The target was a flavin reductase from Micromonospora, or possibly one domain of it. The binding site lay mostly on helices, with adjoining loop residues at its edges.

Target sequence: MSRPPRPHEPMRPLWRCRACGAQWPCQPARLSLLVQYRHDRAGLLVYLATVMSEAAAQLGQLGGPVRPAELTERFLTWARARD

Starting binder, a 126-residue nanobody: EVQLVESGGGLVQPGGSLRLSCAASGRTSSIFIQAWFRQAPGQEREFVAGILVGFGILLYADSVRGRFTNSRDNSKNTLYLQMNSLRAEDTAVYYCAAIAARDAPDFRASSAVDYWGQGTLVTVSS

Modelled complex:
Amino acid sequence: MSRPPRPHEPMRPLWRCRACGAQWPCQPARLSLLVQYRHDRAGLLVYLATVMSEAAAQLGQLGGPVRPAELTERFLTWARARD
Amino acid sequence: EVQLVESGGGLVQPGGSLRLSCAASGRTSSIFIQAWFRQAPGQEREFVAGILVGFGILLYADSVRGRFTNSRDNSKNTLYLQMNSLRAEDTAVYYCAAIAARDAPDFRASSAVDYWGQGTLVTVSS
């Protein structure tokens, strides 16, 4: 049996993708989340706001700059529905 | 440790409007979602509308989208619900709810709510 591919999940506390090493959410993770929540955009936004808050705290504890606009773009902007 | 006080309920004719208020006090910095649920006779509490505090993201049940508008005055920790084009099926006790920050909550489920208000009755009748 071949082993399953690694899921594109966040690796705490640096919030890099466990599968590809990019900043999480990476592009494959974004696509997977959009498919998973295709009928529940509000649920996706609540989930992403939760993980954004966690990431902000953890990245801040590591001493890096924590810029709200950059976190919003990274975690939320790509998931918002069009007006 | 969070107290929620609703106001603004009453009797209104179909097609009418009401504005509900929910003032939060206590440890309000812990509130992740402040929301409205409603309970009609013989029904379970159902999610109506809410806001992710600090993010400004508005959440609506499909049944009220386009008719109800949430807003929050963050300086007063007060959530408002403007209800327009009211219908008989909107008759219910409306409860303010608060969900504290933690794992991603199922915000539509009443079981996710950490704090409830006392409720305010809205009756839509001719």

Both chains were numbered sequentially, without an antibody numbering scheme. All structures and binding effects came from computation rather than experiment.

In the starting model, the binder's CDR1 placed Phe32 against target Ala49 and Ile33 against Val46. From CDR2, Leu52, Phe55, Ile57 and Leu59 covered a nonpolar patch of target Ala42, Leu45, Val46, Ala49, Met52 and Leu76. In CDR3, Ala104 met target Tyr47 and Thr50, Phe107 met Ala42 and Val46, and Arg108 formed a salt bridge with Asp40. Each mutant was compared with its parent, the best design up to that point. All edits were in the binder.

## Mutant 1: positions 52 and 57

Changing leucine 52 to isoleucine and isoleucine 57 to leucine was predicted to impair binding. Leu52 had rested on target Val46, and Ile57 on Leu45 and Leu76, but the mutant could not be placed reliably. Both edits only moved a side-chain branch, suggesting that shape mattered at one or both positions.

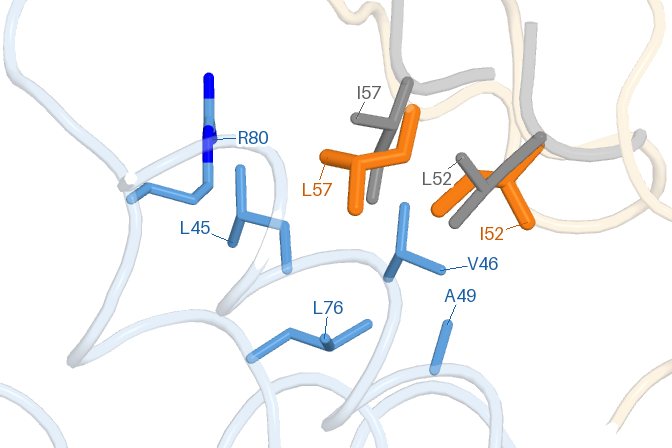
Leucine 52 to isoleucine and isoleucine 57 to leucine near target Leu45, Val46 and Leu76, with old side chains gray, new ones orange and target residues blue. These views use one predicted model apiece and draw its polar contacts as dashes; the discussion ignores those that don't recur across predictions.

## Mutant 2: position 32

Predicted affinity fell on changing phenylalanine 32 to isoleucine. The ring had lain against target Ala49, whereas isoleucine met Thr50 instead. A broad ring may have covered the small alanine better than a shorter, branched chain could.

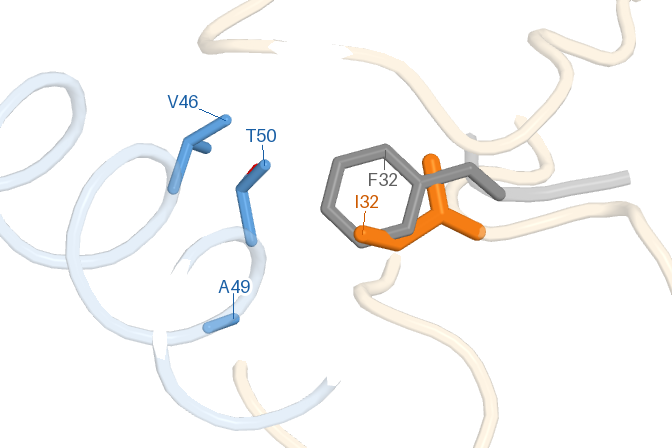
Phenylalanine 32 to isoleucine, with target Val46, Ala49 and Thr50.

## Mutant 3: positions 59 and 102

Leucine 59 to phenylalanine, together with arginine 102 to proline, lowered predicted affinity. Leu59 had contacted target Ala42 and Val46, while Arg102 only grazed Thr50. No dependable binding mode emerged, and either the larger ring or proline's constraint on CDR3 could have been responsible.

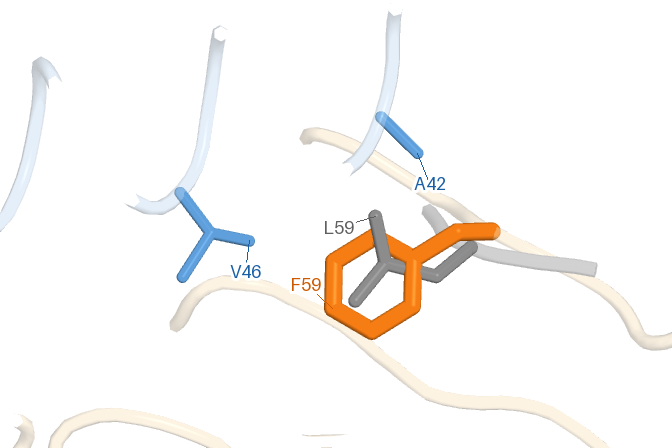
Leucine 59 to phenylalanine beside target Ala42 and Val46.

## Mutant 4: position 102

Arginine 102 to serine left predicted affinity essentially unchanged. Both residues merely brushed target Thr50, so the long, charged side chain apparently contributed little. The parent was retained.

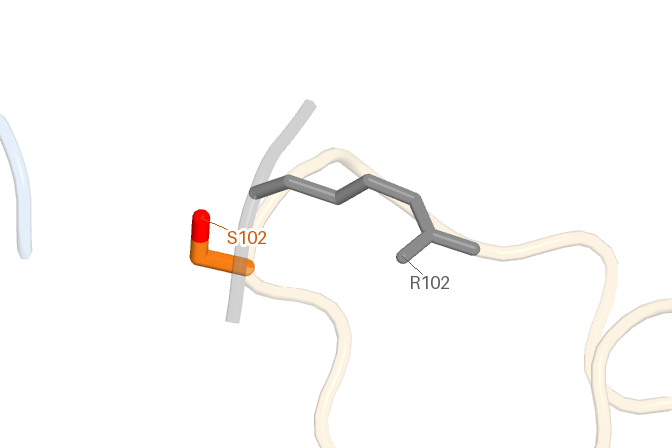
Arginine 102 to serine, with no target residue near enough to draw.

## Mutant 5: positions 52, 103 and 108

Leucine 52 to phenylalanine, aspartate 103 to glutamine and arginine 108 to tyrosine were together predicted to impair binding severely. The mutant's position on the target was uncertain. It added bulk where Leu52 had met target Val46 and removed the charge that paired with Asp40, while Asp103 had only skimmed Thr50.

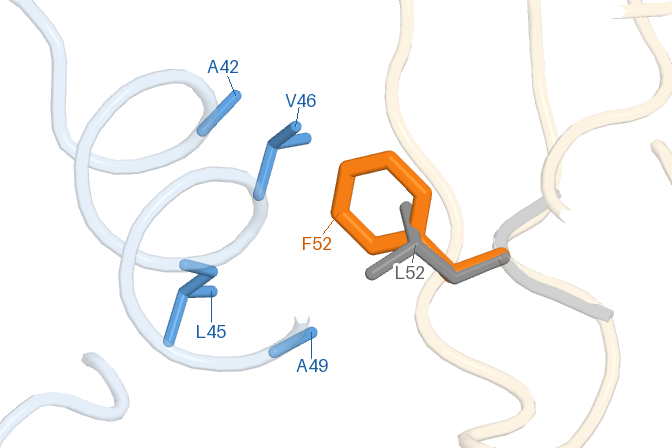
Leucine 52 to phenylalanine, laid onto the parent's pose near target Leu45, Val46 and Ala49.

## Mutant 6: positions 59, 103 and 108

With leucine 59 to tyrosine, aspartate 103 to isoleucine and arginine 108 to asparagine, predicted affinity fell sharply. Again the complex could not be modelled convincingly. Neutral asparagine could not replace the salt bridge to target Asp40, and tyrosine may have crowded Ala42 and Val46, but these effects were not separated.

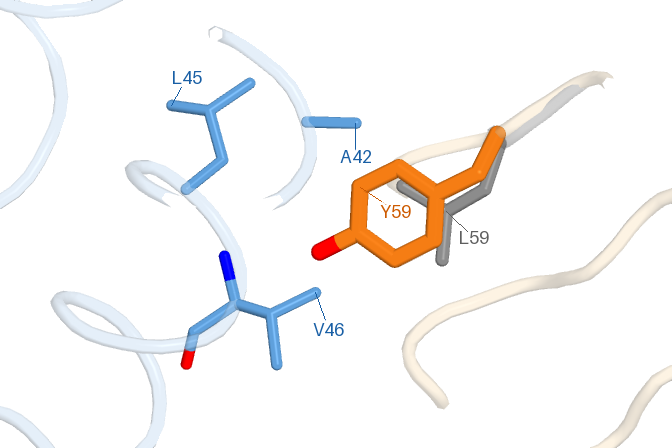
Leucine 59 to tyrosine, superimposed on the parent's pose beside target Ala42, Leu45 and Val46.

## Mutant 7: positions 33, 57 and 103

Combining isoleucine 33 to serine, isoleucine 57 to aspartate and aspartate 103 to alanine caused a large fall in predicted affinity. The isoleucines had covered target Val46, Leu45 and Leu76, and the mutant had no reliable placement. Polar or charged replacements probably suited this oily surface poorly, since burying them sheds water without providing new partners.

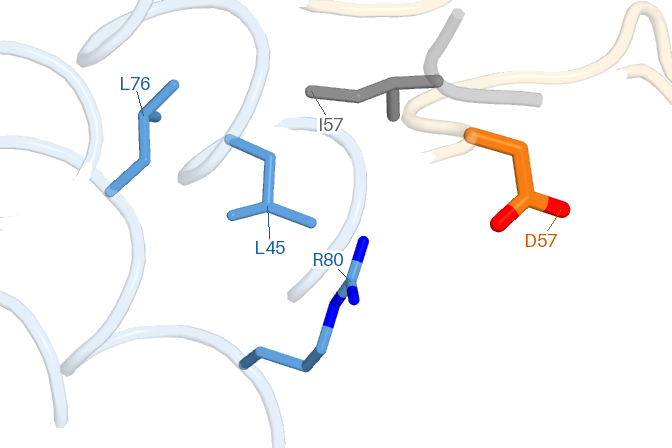
Isoleucine 57 to aspartate, with target Leu45, Leu76 and Arg80.

## Mutant 8: positions 52, 103 and 108

Leucine 52 to isoleucine, aspartate 103 to serine and arginine 108 to aspartate were predicted to weaken binding greatly. No credible arrangement was found. Reversing the charge that had faced target Asp40 was a plausible cause, although altered packing at Val46 could also have contributed.

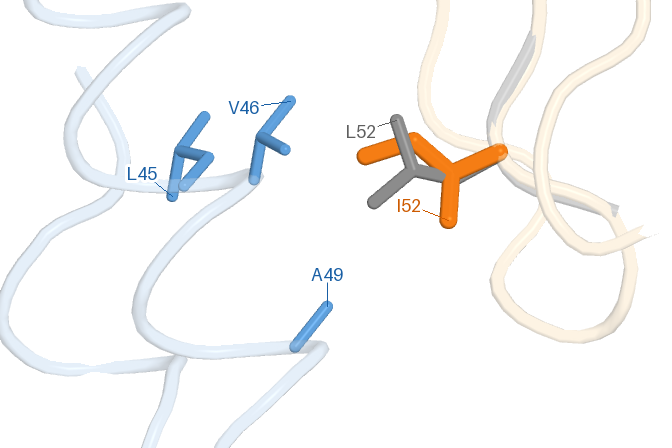
Leucine 52 to isoleucine, overlaid on the parent's pose near target Leu45, Val46 and Ala49.

## Mutant 9: position 103

Aspartate 103 to asparagine was predicted to improve binding. Aspartate had grazed target Thr50, asparagine made no lasting contact, and binder Phe107 lost its contact with Ala42. These changes did not explain the gain, though removing a charge may have affected the loop indirectly. This mutant became the parent.

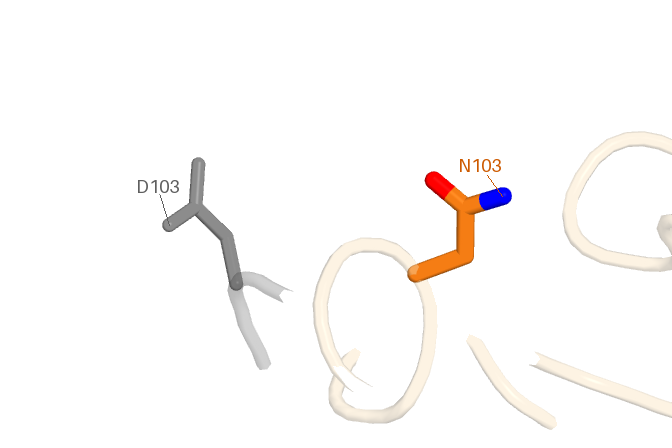
Aspartate 103 to asparagine, with the old binder laid onto the new pose and no target residue close enough to show.

## Mutant 10: position 108

Changing arginine 108 to threonine lowered predicted affinity steeply. The salt bridge to target Asp40 disappeared, and the short, neutral threonine found no steady partner. This single edit showed the importance of Arg108 in the model, and suggested that its loss had contributed in mutants 5, 6 and 8.

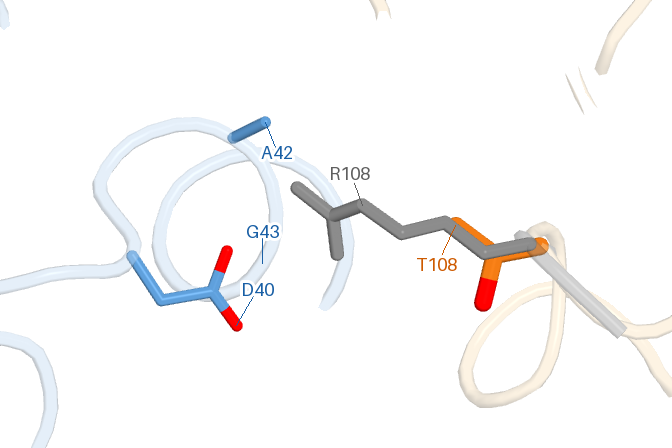
Arginine 108 to threonine, with target Asp40, Ala42 and Gly43.

## Mutant 11: positions 52 and 101

Predicted affinity rose with leucine 52 to valine and alanine 101 to isoleucine. The smaller Val52 touched target Val46 and Ala49 only lightly, while Ile101 settled against Thr50, which alanine had scarcely reached. The backbone of binder Phe55 also gained a hydrogen bond to target Arg80. Added packing or a subtle reseating of CDR2 could have accounted for the gain, and both edits were carried forward.

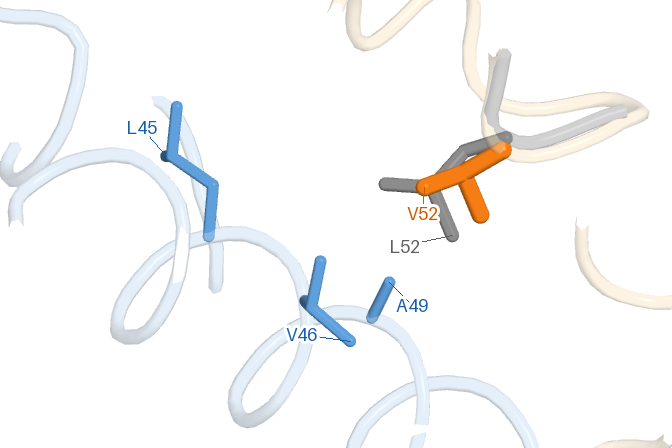
Leucine 52 to valine near target Leu45, Val46 and Ala49.

## Mutant 12: positions 58, 105 and 106

Leucine 58 to aspartate, proline 105 to leucine and aspartate 106 to arginine were jointly predicted to improve binding. Previously, none of these positions had engaged the target consistently. Leu105 now lay against target Val46 and Tyr47, while Asp58 and Arg106 remained without steady partners. The new nonpolar contact was the most direct explanation, but it was not tested alone. All three edits entered the parent.

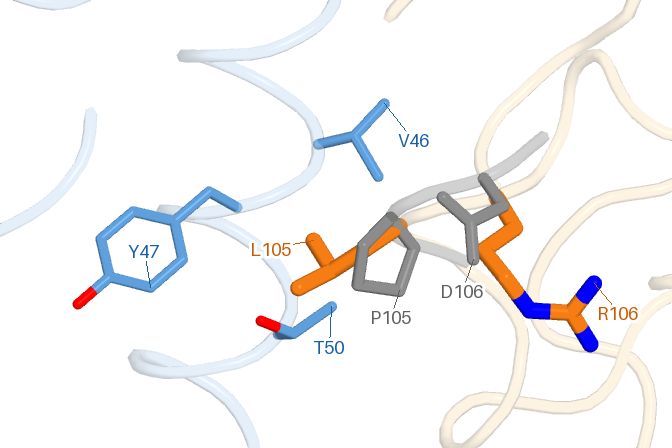
Proline 105 to leucine and aspartate 106 to arginine, with target Val46, Tyr47 and Thr50.

## Mutant 13: positions 55, 59 and 104

Phenylalanine 55 to tryptophan, leucine 59 to phenylalanine and alanine 104 to arginine produced a large drop in predicted affinity. The binder shifted. Trp55 kept target Met52 and reached Pro68, but gave up Ala49, Leu76 and the hydrogen bond to Arg80. Phe59 exchanged Ala42 for Leu45, and position 104, by now peripheral, stayed so.

Binder Ile101 lost Thr50 and Leu105 lost Val46. New contacts from binder Val52 to Ala49, and a salt bridge from Asp58 to Arg80, did not compensate. The added bulk probably displaced the loops.

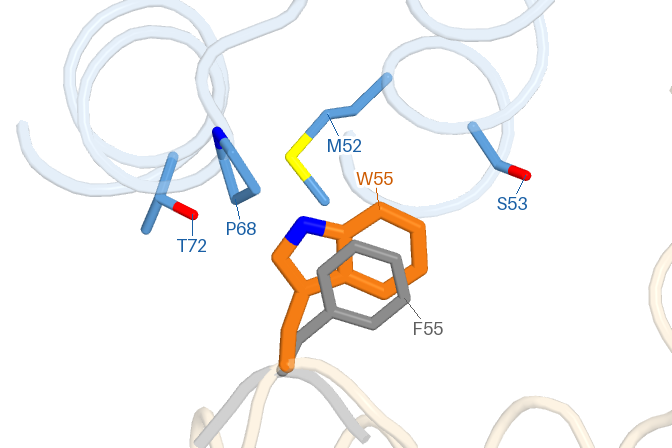
Phenylalanine 55 to tryptophan near target Met52, Ser53 and Pro68, with the old binder laid onto the new pose.

## Mutant 14: position 59

Leucine 59 to isoleucine made little difference to predicted affinity. Isoleucine retained target Val46 but not Ala42, and binder Leu105 lost its contact with Val46. This modest rearrangement appeared tolerable, but the edit was not kept.

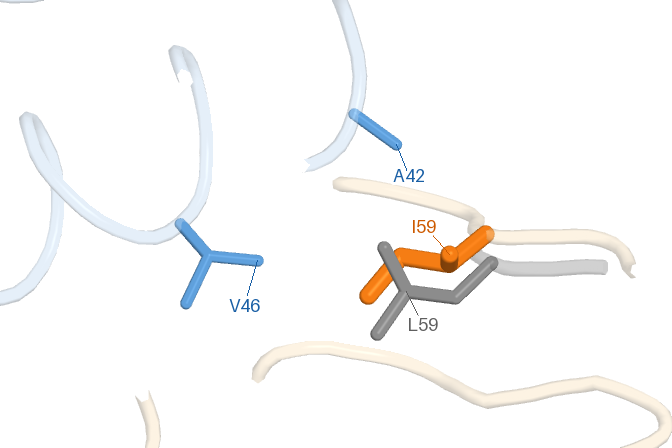
Leucine 59 to isoleucine beside target Ala42 and Val46.

## Mutant 15: position 55

Predicted affinity held steady with phenylalanine 55 to methionine. The flexible chain preserved contact with target Ala49 and Met52, and the backbone bond to Arg80 survived, though Leu76 was lost. An aromatic ring seemed unnecessary here, but the parent stood.

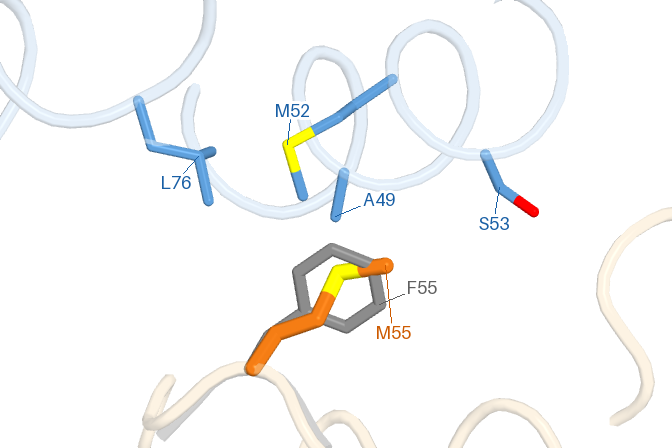
Phenylalanine 55 to methionine, with target Ala49, Met52 and Leu76.

## Mutant 16: position 55

Phenylalanine 55 to isoleucine was likewise predicted to leave binding about the same, and was not adopted. Isoleucine still covered target Ala49 and Met52 but lost both Leu76 and the Arg80 hydrogen bond, suggesting that neither was essential at this position.

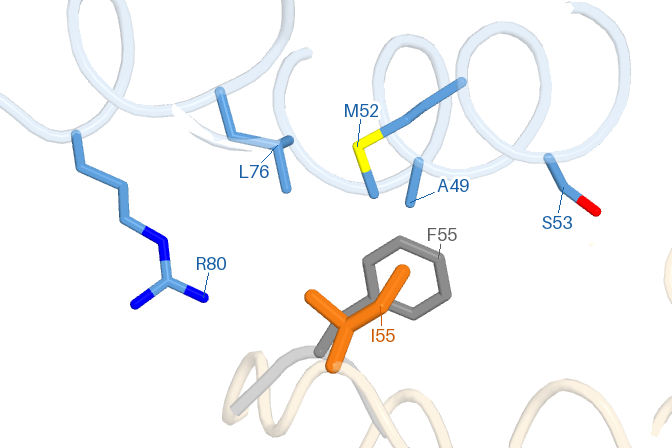
Phenylalanine 55 to isoleucine, with target Ala49, Met52, Leu76 and Arg80.

## Mutant 17: positions 56, 105 and 108

Glycine 56 to aspartate, leucine 105 to phenylalanine and arginine 108 to glutamate were predicted to impair binding. Asp56 made a backbone hydrogen bond to target Arg80, which glycine had only brushed. However, Phe105 left Val46 and Tyr47 for a glancing contact with Tyr37, and Glu108 could not pair with Asp40. These losses presumably outweighed the new bond.

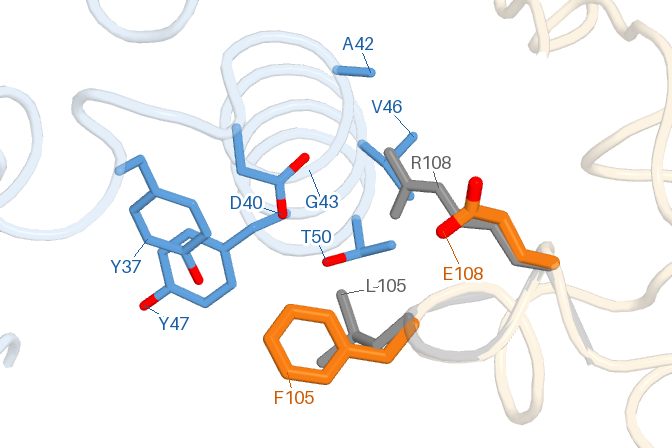
Leucine 105 to phenylalanine and arginine 108 to glutamate, with target Tyr37, Asp40, Val46 and Tyr47.

## The resulting design

Mutant 12 was the best design overall, with a confidently modelled interface and far higher predicted affinity than the start. It carried Val52, Asp58, Ile101, Asn103, Leu105 and Arg106.

Final sequence: EVQLVESGGGLVQPGGSLRLSCAASGRTSSIFIQAWFRQAPGQEREFVAGIVVGFGIDLYADSVRGRFTNSRDNSKNTLYLQMNSLRAEDTAVYYCAAIAIRNALRFRASSAVDYWGQGTLVTVSS

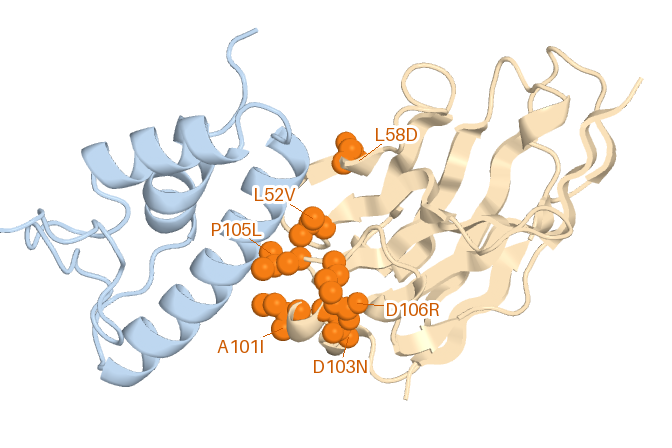
The final complex, with the target pale blue, the binder pale orange and side chains differing from the start as orange spheres.

The predictions favored nonpolar coverage of the helical site, together with a salt bridge from binder Arg108 to target Asp40. Binder Leu59, Leu105 and Phe107 gathered around target Val46, with Leu59 also reaching Ala42 and Leu105 reaching Tyr47. Binder Ile57 covered Leu45, Ile101 covered Thr50, and Phe32, preferred over isoleucine, spanned Ala49 and Thr50. Position 55 accepted phenylalanine, methionine or isoleucine against target Ala49 and Met52, and position 59 accepted leucine or isoleucine. Away from the main contacts, asparagine was favored over aspartate at binder position 103.

The clearest change to avoid was replacing binder Arg108, since every mutant that did so had lower predicted affinity. Aromatic residues at binder positions 52, 59 and 105, tryptophan at 55, and polar residues at 33 and 57 also appeared unfavorable, although these were tested only alongside other edits.